# Shaping an antibody against a PqqD family protein

The target is a PqqD family protein from Hyphomicrobiales, possibly one domain of it. The site is mostly helical, with contributions from strands and loops.

Target sequence: MDSISEDACFEPVSNLEVSEVPDGFVIYDEPNGKVHYLNPTAAIIYSLCNGKKTVADIQSFIRSAYETDEKTELDGFFQELSDANLIVKRK

Starting antibody Fv: VH: EVKLVESGGGLVQPGGSLRLSCATSGFTLSRAIMAWVRQPPGKALEWLAFIKKGSKGPTTDYSASVKGRFTISRDNSQSILYLQMNTLRAEDSATYYCARFTLRDGKSYYWGQGTLVTVSA VL: QVLMTQTPLSLPVSLGDQASISCRSSQSISEIILRLFFEWYLQKPGQSPKLLIYKASNRASGVPDRFSGSGSGTDFTLKISRVEAEDLGVYYCFQLLIDSATFGGGTKLEIK

In silico complex, binder last:
Amino acid sequence: MDSISEDACFEPVSNLEVSEVPDGFVIYDEPNGKVHYLNPTAAIIYSLCNGKKTVADIQSFIRSAYETDEKTELDGFFQELSDANLIVKRK
Amino acid sequence: EVKLVESGGGLVQPGGSLRLSCATSGFTLSRAIMAWVRQPPGKALEWLAFIKKGSKGPTTDYSASVKGRFTISRDNSQSILYLQMNTLRAEDSATYYCARFTLRDGKSYYWGQGTLVTVSA
Amino acid sequence: QVLMTQTPLSLPVSLGDQASISCRSSQSISEIILRLFFEWYLQKPGQSPKLLIYKASNRASGVPDRFSGSGSGTDFTLKISRVEAEDLGVYYCFQLLIDSATFGGGTKLEIK
Repeated sequence: MDSISEDACFEPVSNLEVSEVPDGFVIYDEPNGKVHYLNPTAAIIYSLCNGKKTVADIQSFIRSAYETDEKTELDGFFQELSDANLIVKRK
Repeated sequence: EVKLVESGGGLVQPGGSLRLSCATSGFTLSRAIMAWVRQPPGKALEWLAFIKKGSKGPTTDYSASVKGRFTISRDNSQSILYLQMNTLRAEDSATYYCARFTLRDGKSYYWGQGTLVTVSA
Repeated sequence: QVLMTQTPLSLPVSLGDQASISCRSSQSISEIILRLFFEWYLQKPGQSPKLLIYKASNRASGVPDRFSGSGSGTDFTLKISRVEAEDLGVYYCFQLLIDSATFGGGTKLEIK
């Protein structure tokens, strides 16, 4: 698997049905017959992936909002969302 | 126990400069999202700037109304937030607040009491 | 980018009345981001703003339960079930974005 560049910008995969639930998102991927659950952190990251903000921008915002230096929880969320075909790198 | 105290306001002529300070305590300034917000007399609140932690030092954002004229910065060792205001105009007359935005404690903003800036010929 | 339209600008009430204040965010970003970072503030005369509601519906510490916030899509509402004298002042809605923020124009809650 290719590593996620901090300079990369992601946007949501089209044609997914997204529902807000109390503890995050439920995303229905009808073409692949899958249902994805995003916890609160993953839901925030997914929502910030607008094709314009870099991975670094999003990580810095989240770390600052929670006033933490912890890296490991955030580094994997982009990879997991990408591996699940919920976000795609913008050209 | 979080405290924010603004200072440095006063009377200044159009075209002049002024530096505001915000003394902070009760949290780690270097990790926080800090803002400057102003309120002209009798008017609405206006967000001006953010400073937050970035991977290679602090990152900053500005409203269109002040971009290029105002600079937000901080001294983490002294726990002081700054707003450098250049090329001041009459419409910059306002009470200026510093604020801490955080999701850590379930609260969004902690506010100072404000410092008054008057730009008058 | 996000515009915040707050109504009404002035809301005269009698003590004990229910009051309702509306705020609409422009539809230019994700509705979850709008809701997660949507807040209500009260500013009493001569004071700094104080947080009432965060995440659109959660009361801040020390805020009485007569205050409630709600939102659907881009439309948000603050309700006060029985207005008291200490509730008078100017109410602001607030939208945080990753690199900017916007306050509504304010609603002055005042006695008839």

Numbering runs sequentially along each chain. All structures and binding changes are computed rather than measured, reflecting how a structure prediction model rates each interface. Each variant builds on the working design, the best so far, and its substitutions are kept only if it improves on that design.

## 1. Heavy-chain 33 and 52, light-chain 33

The heavy chain takes asparagine in place of Ile33, which contacts target Phe61, Ser64 and Ala65, and glutamate in place of Lys52, which grazes target Ser64. Leucine goes in place of light-chain Ile33, which contacts target Ser47 and Leu48.

This variant is predicted to bind far more weakly than the starting design. No reliable pose emerges, so contacts cannot explain the loss.

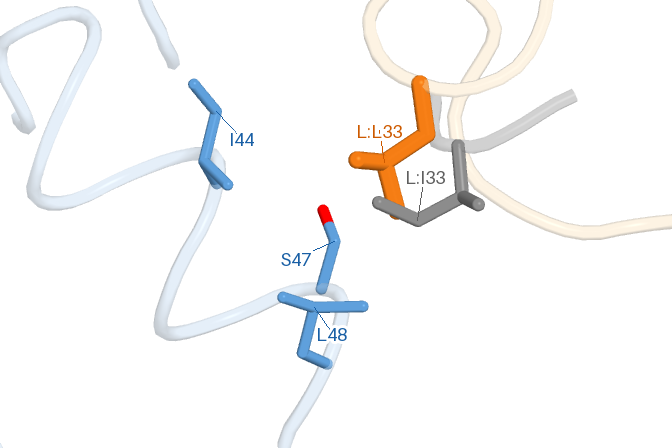
Leucine (orange) in place of light-chain Ile33 (gray), with target Ile44, Ser47 and Leu48 (blue). Each close-up shows one of several predicted models, with close polar atoms joined by dashes; some don't hold up in repeat predictions, and the text doesn't count them.

## 2. Heavy-chain 100 and 103, light-chain 33

The heavy chain takes asparagine in place of Arg100, salt-bridged to target Glu67, and tyrosine in place of Leu103, which rests against target Ala65 and Tyr66. Glutamine goes in place of light-chain Ile33, beside target Ser47 and Leu48.

Against the working design, this likely loses on binding. The tyrosine and glutamine preserve their predecessors' contacts, but the salt bridges to target Glu67 and Asp69 disappear, a plausible cause.

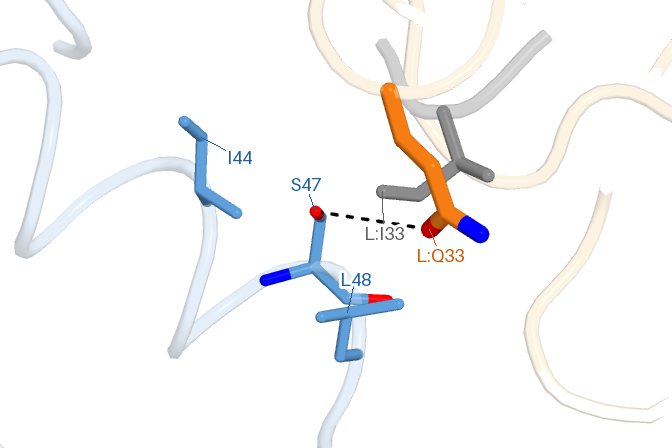
Glutamine in place of light-chain Ile33, with target Ile44, Ser47 and Leu48.

## 3. Heavy-chain 33

Leucine goes in place of heavy-chain Ile33, which lies against target Phe61, Ser64 and Ala65.

This mutant should bind more avidly, and it becomes the working design. Leucine gives up target Phe61 but gains a backbone-to-backbone hydrogen bond with target Ser64. Moving the side chain's branch outward may let the two backbones meet.

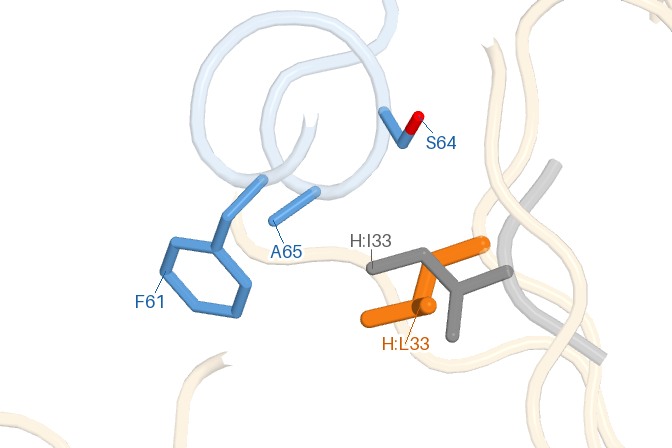
Leucine in place of heavy-chain Ile33, with target Phe61, Ser64 and Ala65.

## 4. Heavy-chain 32 and 103, light-chain 99

The heavy chain takes isoleucine in place of Ala32, which brushes target Ser64 and Glu67, and proline in place of Leu103, backbone-bonded to target Ala65. Asparagine goes in place of light-chain Asp99, salt-bridged to target Lys53.

Assessed for binding, the variant is predicted to be weaker than the working design. Proline, which has no amide hydrogen, loses the backbone bond, and the salt bridge becomes a hydrogen bond. Either could be costly.

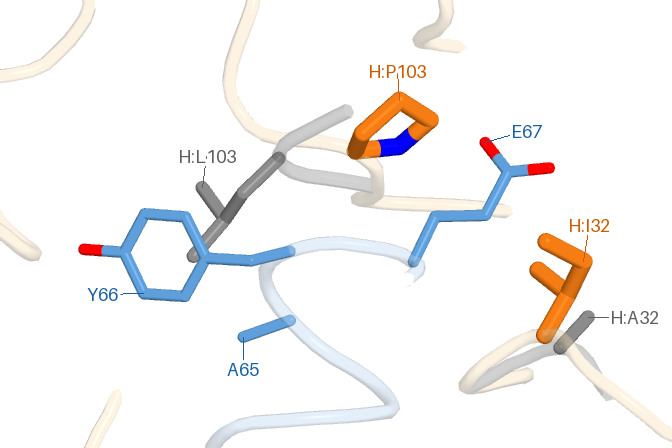
Proline in place of heavy-chain Leu103 and isoleucine in place of heavy-chain Ala32, with target Ala65, Tyr66 and Glu67 and the old binder overlaid on the new pose.

## 5. Heavy-chain 31, 33 and 102

The heavy chain takes asparagine in place of Arg31, tryptophan in place of Leu33 and methionine in place of Thr102. On the target, the arginine touches Asp69, the leucine hydrogen-bonds to Ser64, and the threonine to Ala65 and Glu67.

Summed up briefly, the prediction is much worse. Tryptophan and methionine touch the target, but those hydrogen bonds vanish. Bulk seems a poor exchange for polar pairing here.

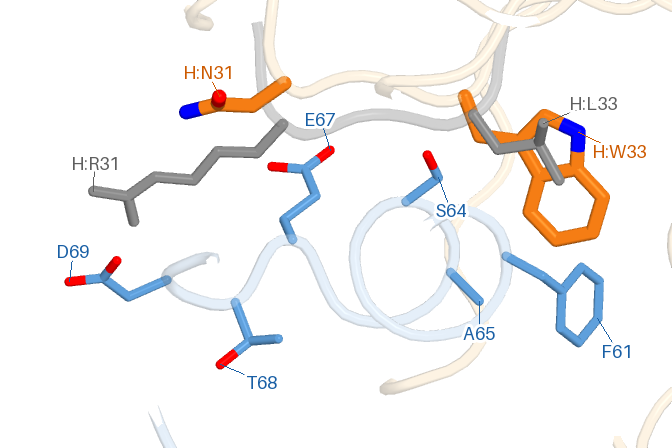
Tryptophan in place of heavy-chain Leu33 and asparagine in place of heavy-chain Arg31, with target Phe61, Ser64, Ala65, Glu67 and Asp69.

## 6. Light-chain 35

Lysine goes in place of light-chain Arg35, salt-bridged to target Glu20.

This binder is expected to bind about as strongly as the working design. The shorter lysine scarcely reaches the glutamate, suggesting that this bridge adds little.

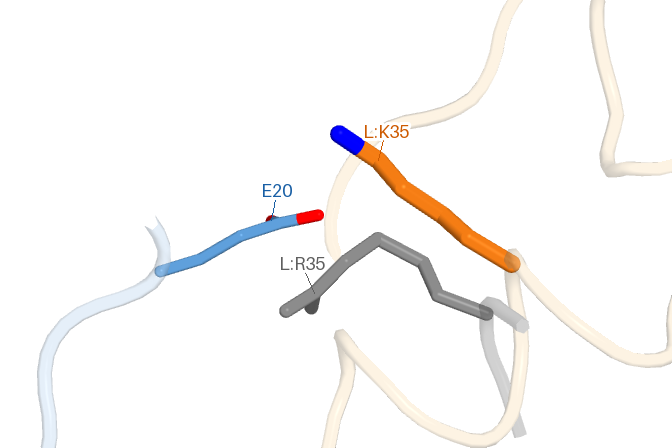
Lysine in place of light-chain Arg35, with target Glu20.

## 7. Heavy-chain 101

Leucine goes in place of heavy-chain Phe101, which only skims target Ala65.

Against the working design, it likely ties on binding. Leucine makes no lasting target contact, so the ring appears dispensable.

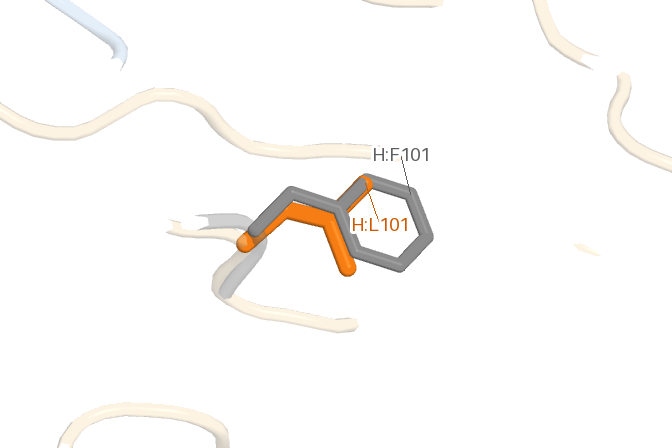
Leucine in place of heavy-chain Phe101, with no target residue close enough to draw.

## 8. Heavy-chain 53, light-chain 33 and 37

Valine goes in place of heavy-chain Lys53, salt-bridged to target Glu70. The light chain takes leucine in place of both Ile33, against target Ser47 and Leu48, and Phe37, against target Phe61.

This mutant should bind more tightly, and all three substitutions carry forward. Valine loses the bridge but keeps backbone hydrogen bonds to target Ser60 and Ser64, while both leucines reach target Ile44. Better hydrophobic coverage may explain the gain, though no substitution is isolated.

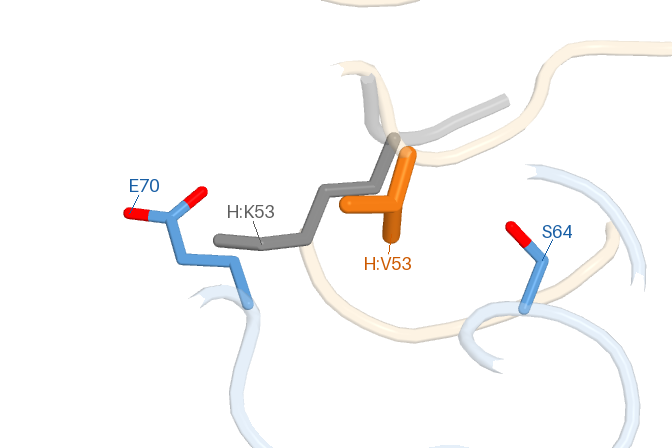
Valine in place of heavy-chain Lys53, with target Ser64 and Glu70.

## 9. Heavy-chain 52 and 101, light-chain 97

The heavy chain takes histidine in place of Lys52, against target Ser64, and arginine in place of Phe101, now without a stable target contact. Glycine goes in place of light-chain Leu97, which grazes target Phe61.

Binding is computed to be far weaker than the working design's. Histidine adds contacts with target Ser60 and Phe61, but other binder residues lose their hold on target Ser64, Phe61 and Phe25. The new side chains may disturb the surrounding fit.

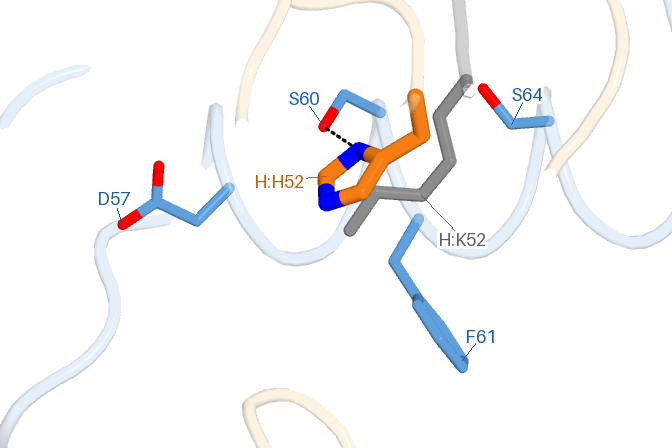
Histidine in place of heavy-chain Lys52, with target Asp57, Ser60, Phe61 and Ser64.

## 10. Light-chain 35

Lysine again goes in place of light-chain Arg35, which now both leans on and salt-bridges target Glu20.

In a word, the prediction is neutral. Lysine keeps both interactions this time, so either positive side chain seems to serve.

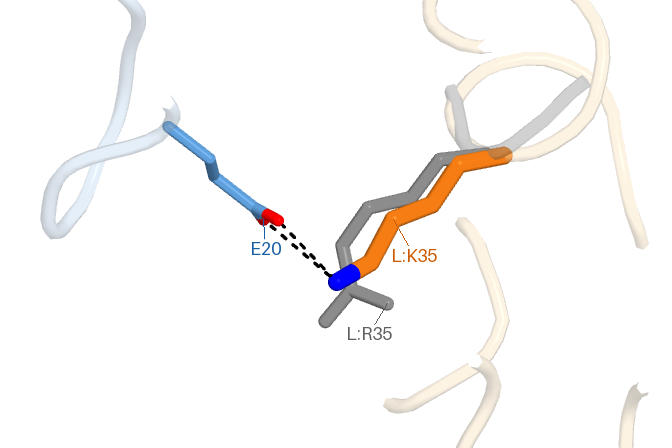
Lysine in place of light-chain Arg35, with target Glu20.

## 11. Light-chain 35, 38 and 97

The light chain takes lysine in place of Arg35, paired with target Glu20; leucine in place of Phe38, which has no regular target partner; and glycine in place of Leu97, which brushes target Phe61.

This binder is predicted to bind more strongly and becomes the working design. The contacts are unchanged and do not explain why. Since lysine alone is neutral, the gain probably involves one or both other substitutions.

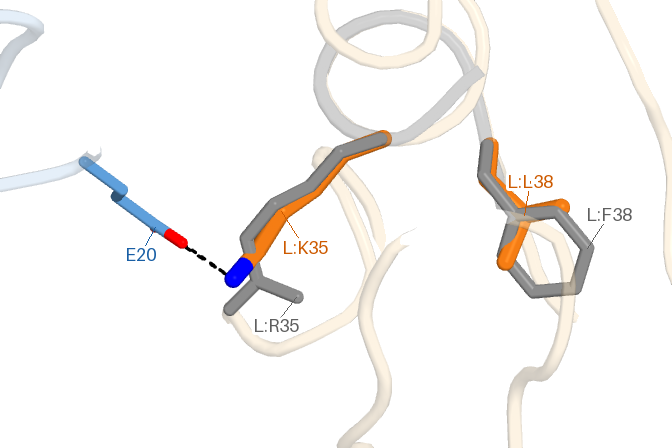
Lysine in place of light-chain Arg35 and leucine in place of light-chain Phe38, with target Glu20.

## 12. Light-chain 36

Valine goes in place of light-chain Leu36, which nestles against target Phe25, Pro40 and Ile44.

Against the working design, it likely loses on binding. Valine holds none of those contacts, and neighboring ones rearrange. It is probably too short for this hydrophobic patch.

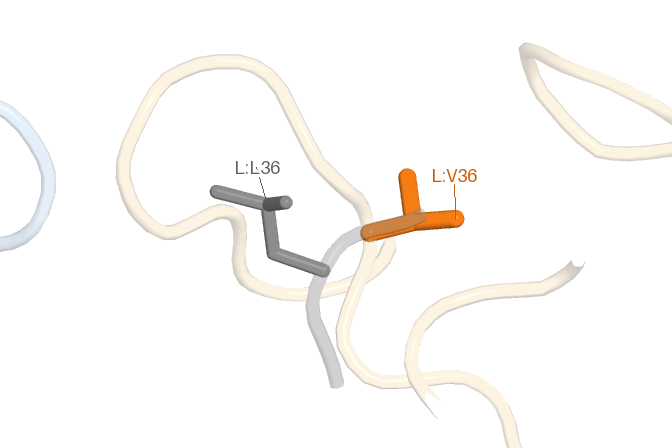
Valine in place of light-chain Leu36, with the old binder overlaid on the new pose and no target residue close enough to draw.

## 13. Heavy-chain 100

Threonine goes in place of heavy-chain Arg100, salt-bridged to target Glu67.

This mutant should bind less avidly than the working design. Only that bridge is lost, good evidence that a long, positive side chain matters here.

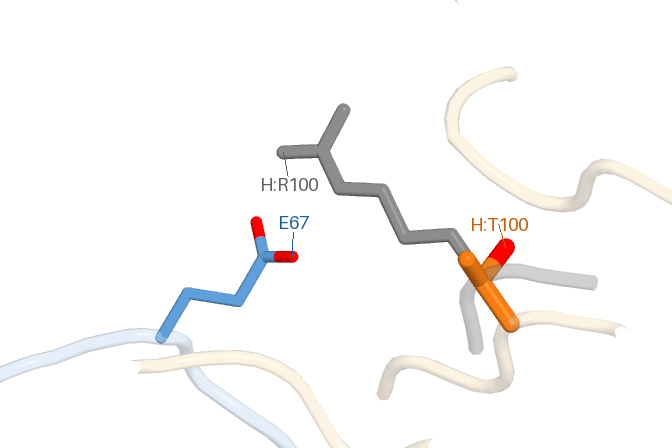
Threonine in place of heavy-chain Arg100, with target Glu67.

## 14. Heavy-chain 53

Proline goes in place of heavy-chain Val53, whose backbone hydrogen-bonds to target Ser60 and Ser64.

Modelled binding is weaker than the working design's. Both this position and heavy-chain Leu33 lose their hydrogen bonds to target Ser64, plausibly because proline removes a backbone donor and constrains the loop.

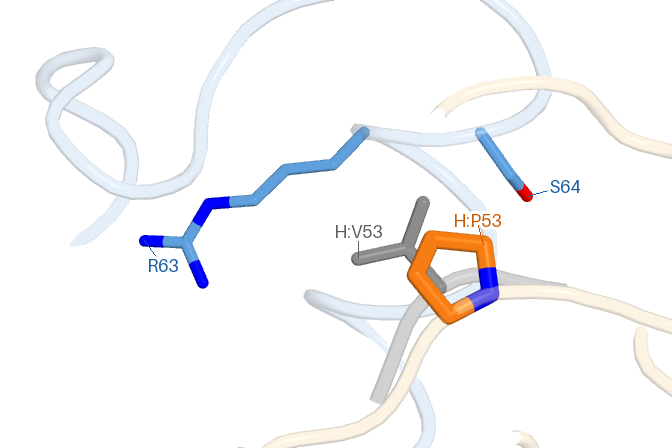
Proline in place of heavy-chain Val53, with target Arg63 and Ser64.

## 15. Heavy-chain 52 and 100, light-chain 97

The heavy chain takes alanine in place of Lys52, against target Ser64, and isoleucine in place of Arg100, paired with target Glu67. Leucine returns in place of light-chain Gly97, which skims target Phe61.

In short, the prediction is far worse. The salt bridge disappears, alanine contacts target Ser60 instead, and leucine still only skims the target. The lost bridge probably contributes, perhaps compounded by the other substitutions.

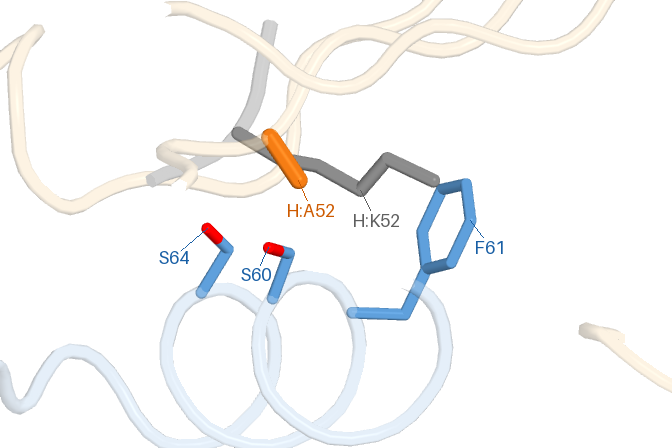
Alanine in place of heavy-chain Lys52, with target Ser60, Phe61 and Ser64.

## 16. Light-chain 30

Threonine goes in place of light-chain Ser30, hydrogen-bonded to target Ser47.

This binder is expected to bind more weakly than the working design. The hydrogen bond survives, so the contacts leave the cost of the extra methyl group unexplained.

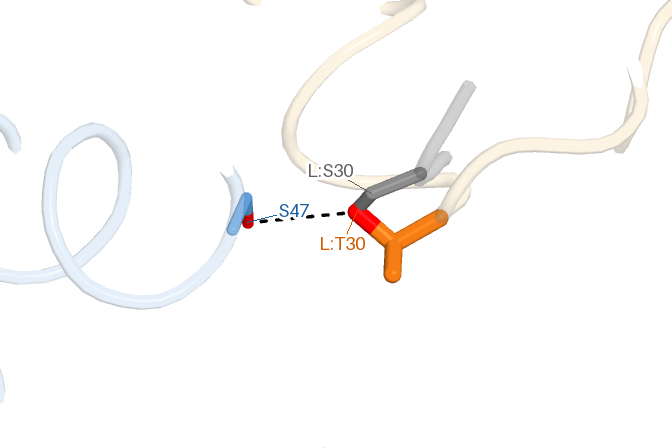
Threonine in place of light-chain Ser30, with target Ser47.

## What this target wants

Variant 11 is the best design, with a confidently modelled interface and far better predicted binding than the start.

Final sequence: VH: EVKLVESGGGLVQPGGSLRLSCATSGFTLSRALMAWVRQPPGKALEWLAFIKVGSKGPTTDYSASVKGRFTISRDNSQSILYLQMNTLRAEDSATYYCARFTLRDGKSYYWGQGTLVTVSA VL: QVLMTQTPLSLPVSLGDQASISCRSSQSISEILLKLLLEWYLQKPGQSPKLLIYKASNRASGVPDRFSGSGSGTDFTLKISRVEAEDLGVYYCFQLGIDSATFGGGTKLEIK

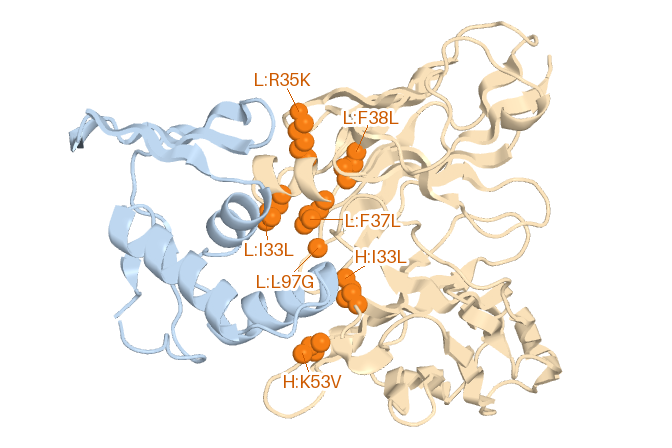
The final complex, with the target pale blue, the binder pale orange and side chains that differ from the start as orange spheres.

On the heavy chain, the predictions favor backbone hydrogen bonds to target Ser60, Ser64 and Ala65, made by the aliphatic residues at heavy-chain 33, 53 and 103: leucine, valine and leucine. They also favor heavy-chain Arg100 opposite target Glu67. Heavy-chain Lys52 looks worth keeping, though it is never changed alone.

On the light chain, they favor aliphatic side chains with enough reach. Its Ile32, Leu33 and Leu36 cover the patch around target Phe25 and Ile44, and its Leu96 and Ile98 meet target Phe61. Light-chain Ser30 and Asp99 supply polar partners for target Ser47 and Lys53, while light-chain 35 accepts arginine or lysine.

The predictions argue against proline where the backbone donates a hydrogen bond, removing the charge at heavy-chain 100, shortening light-chain 36, and threonine at light-chain 30.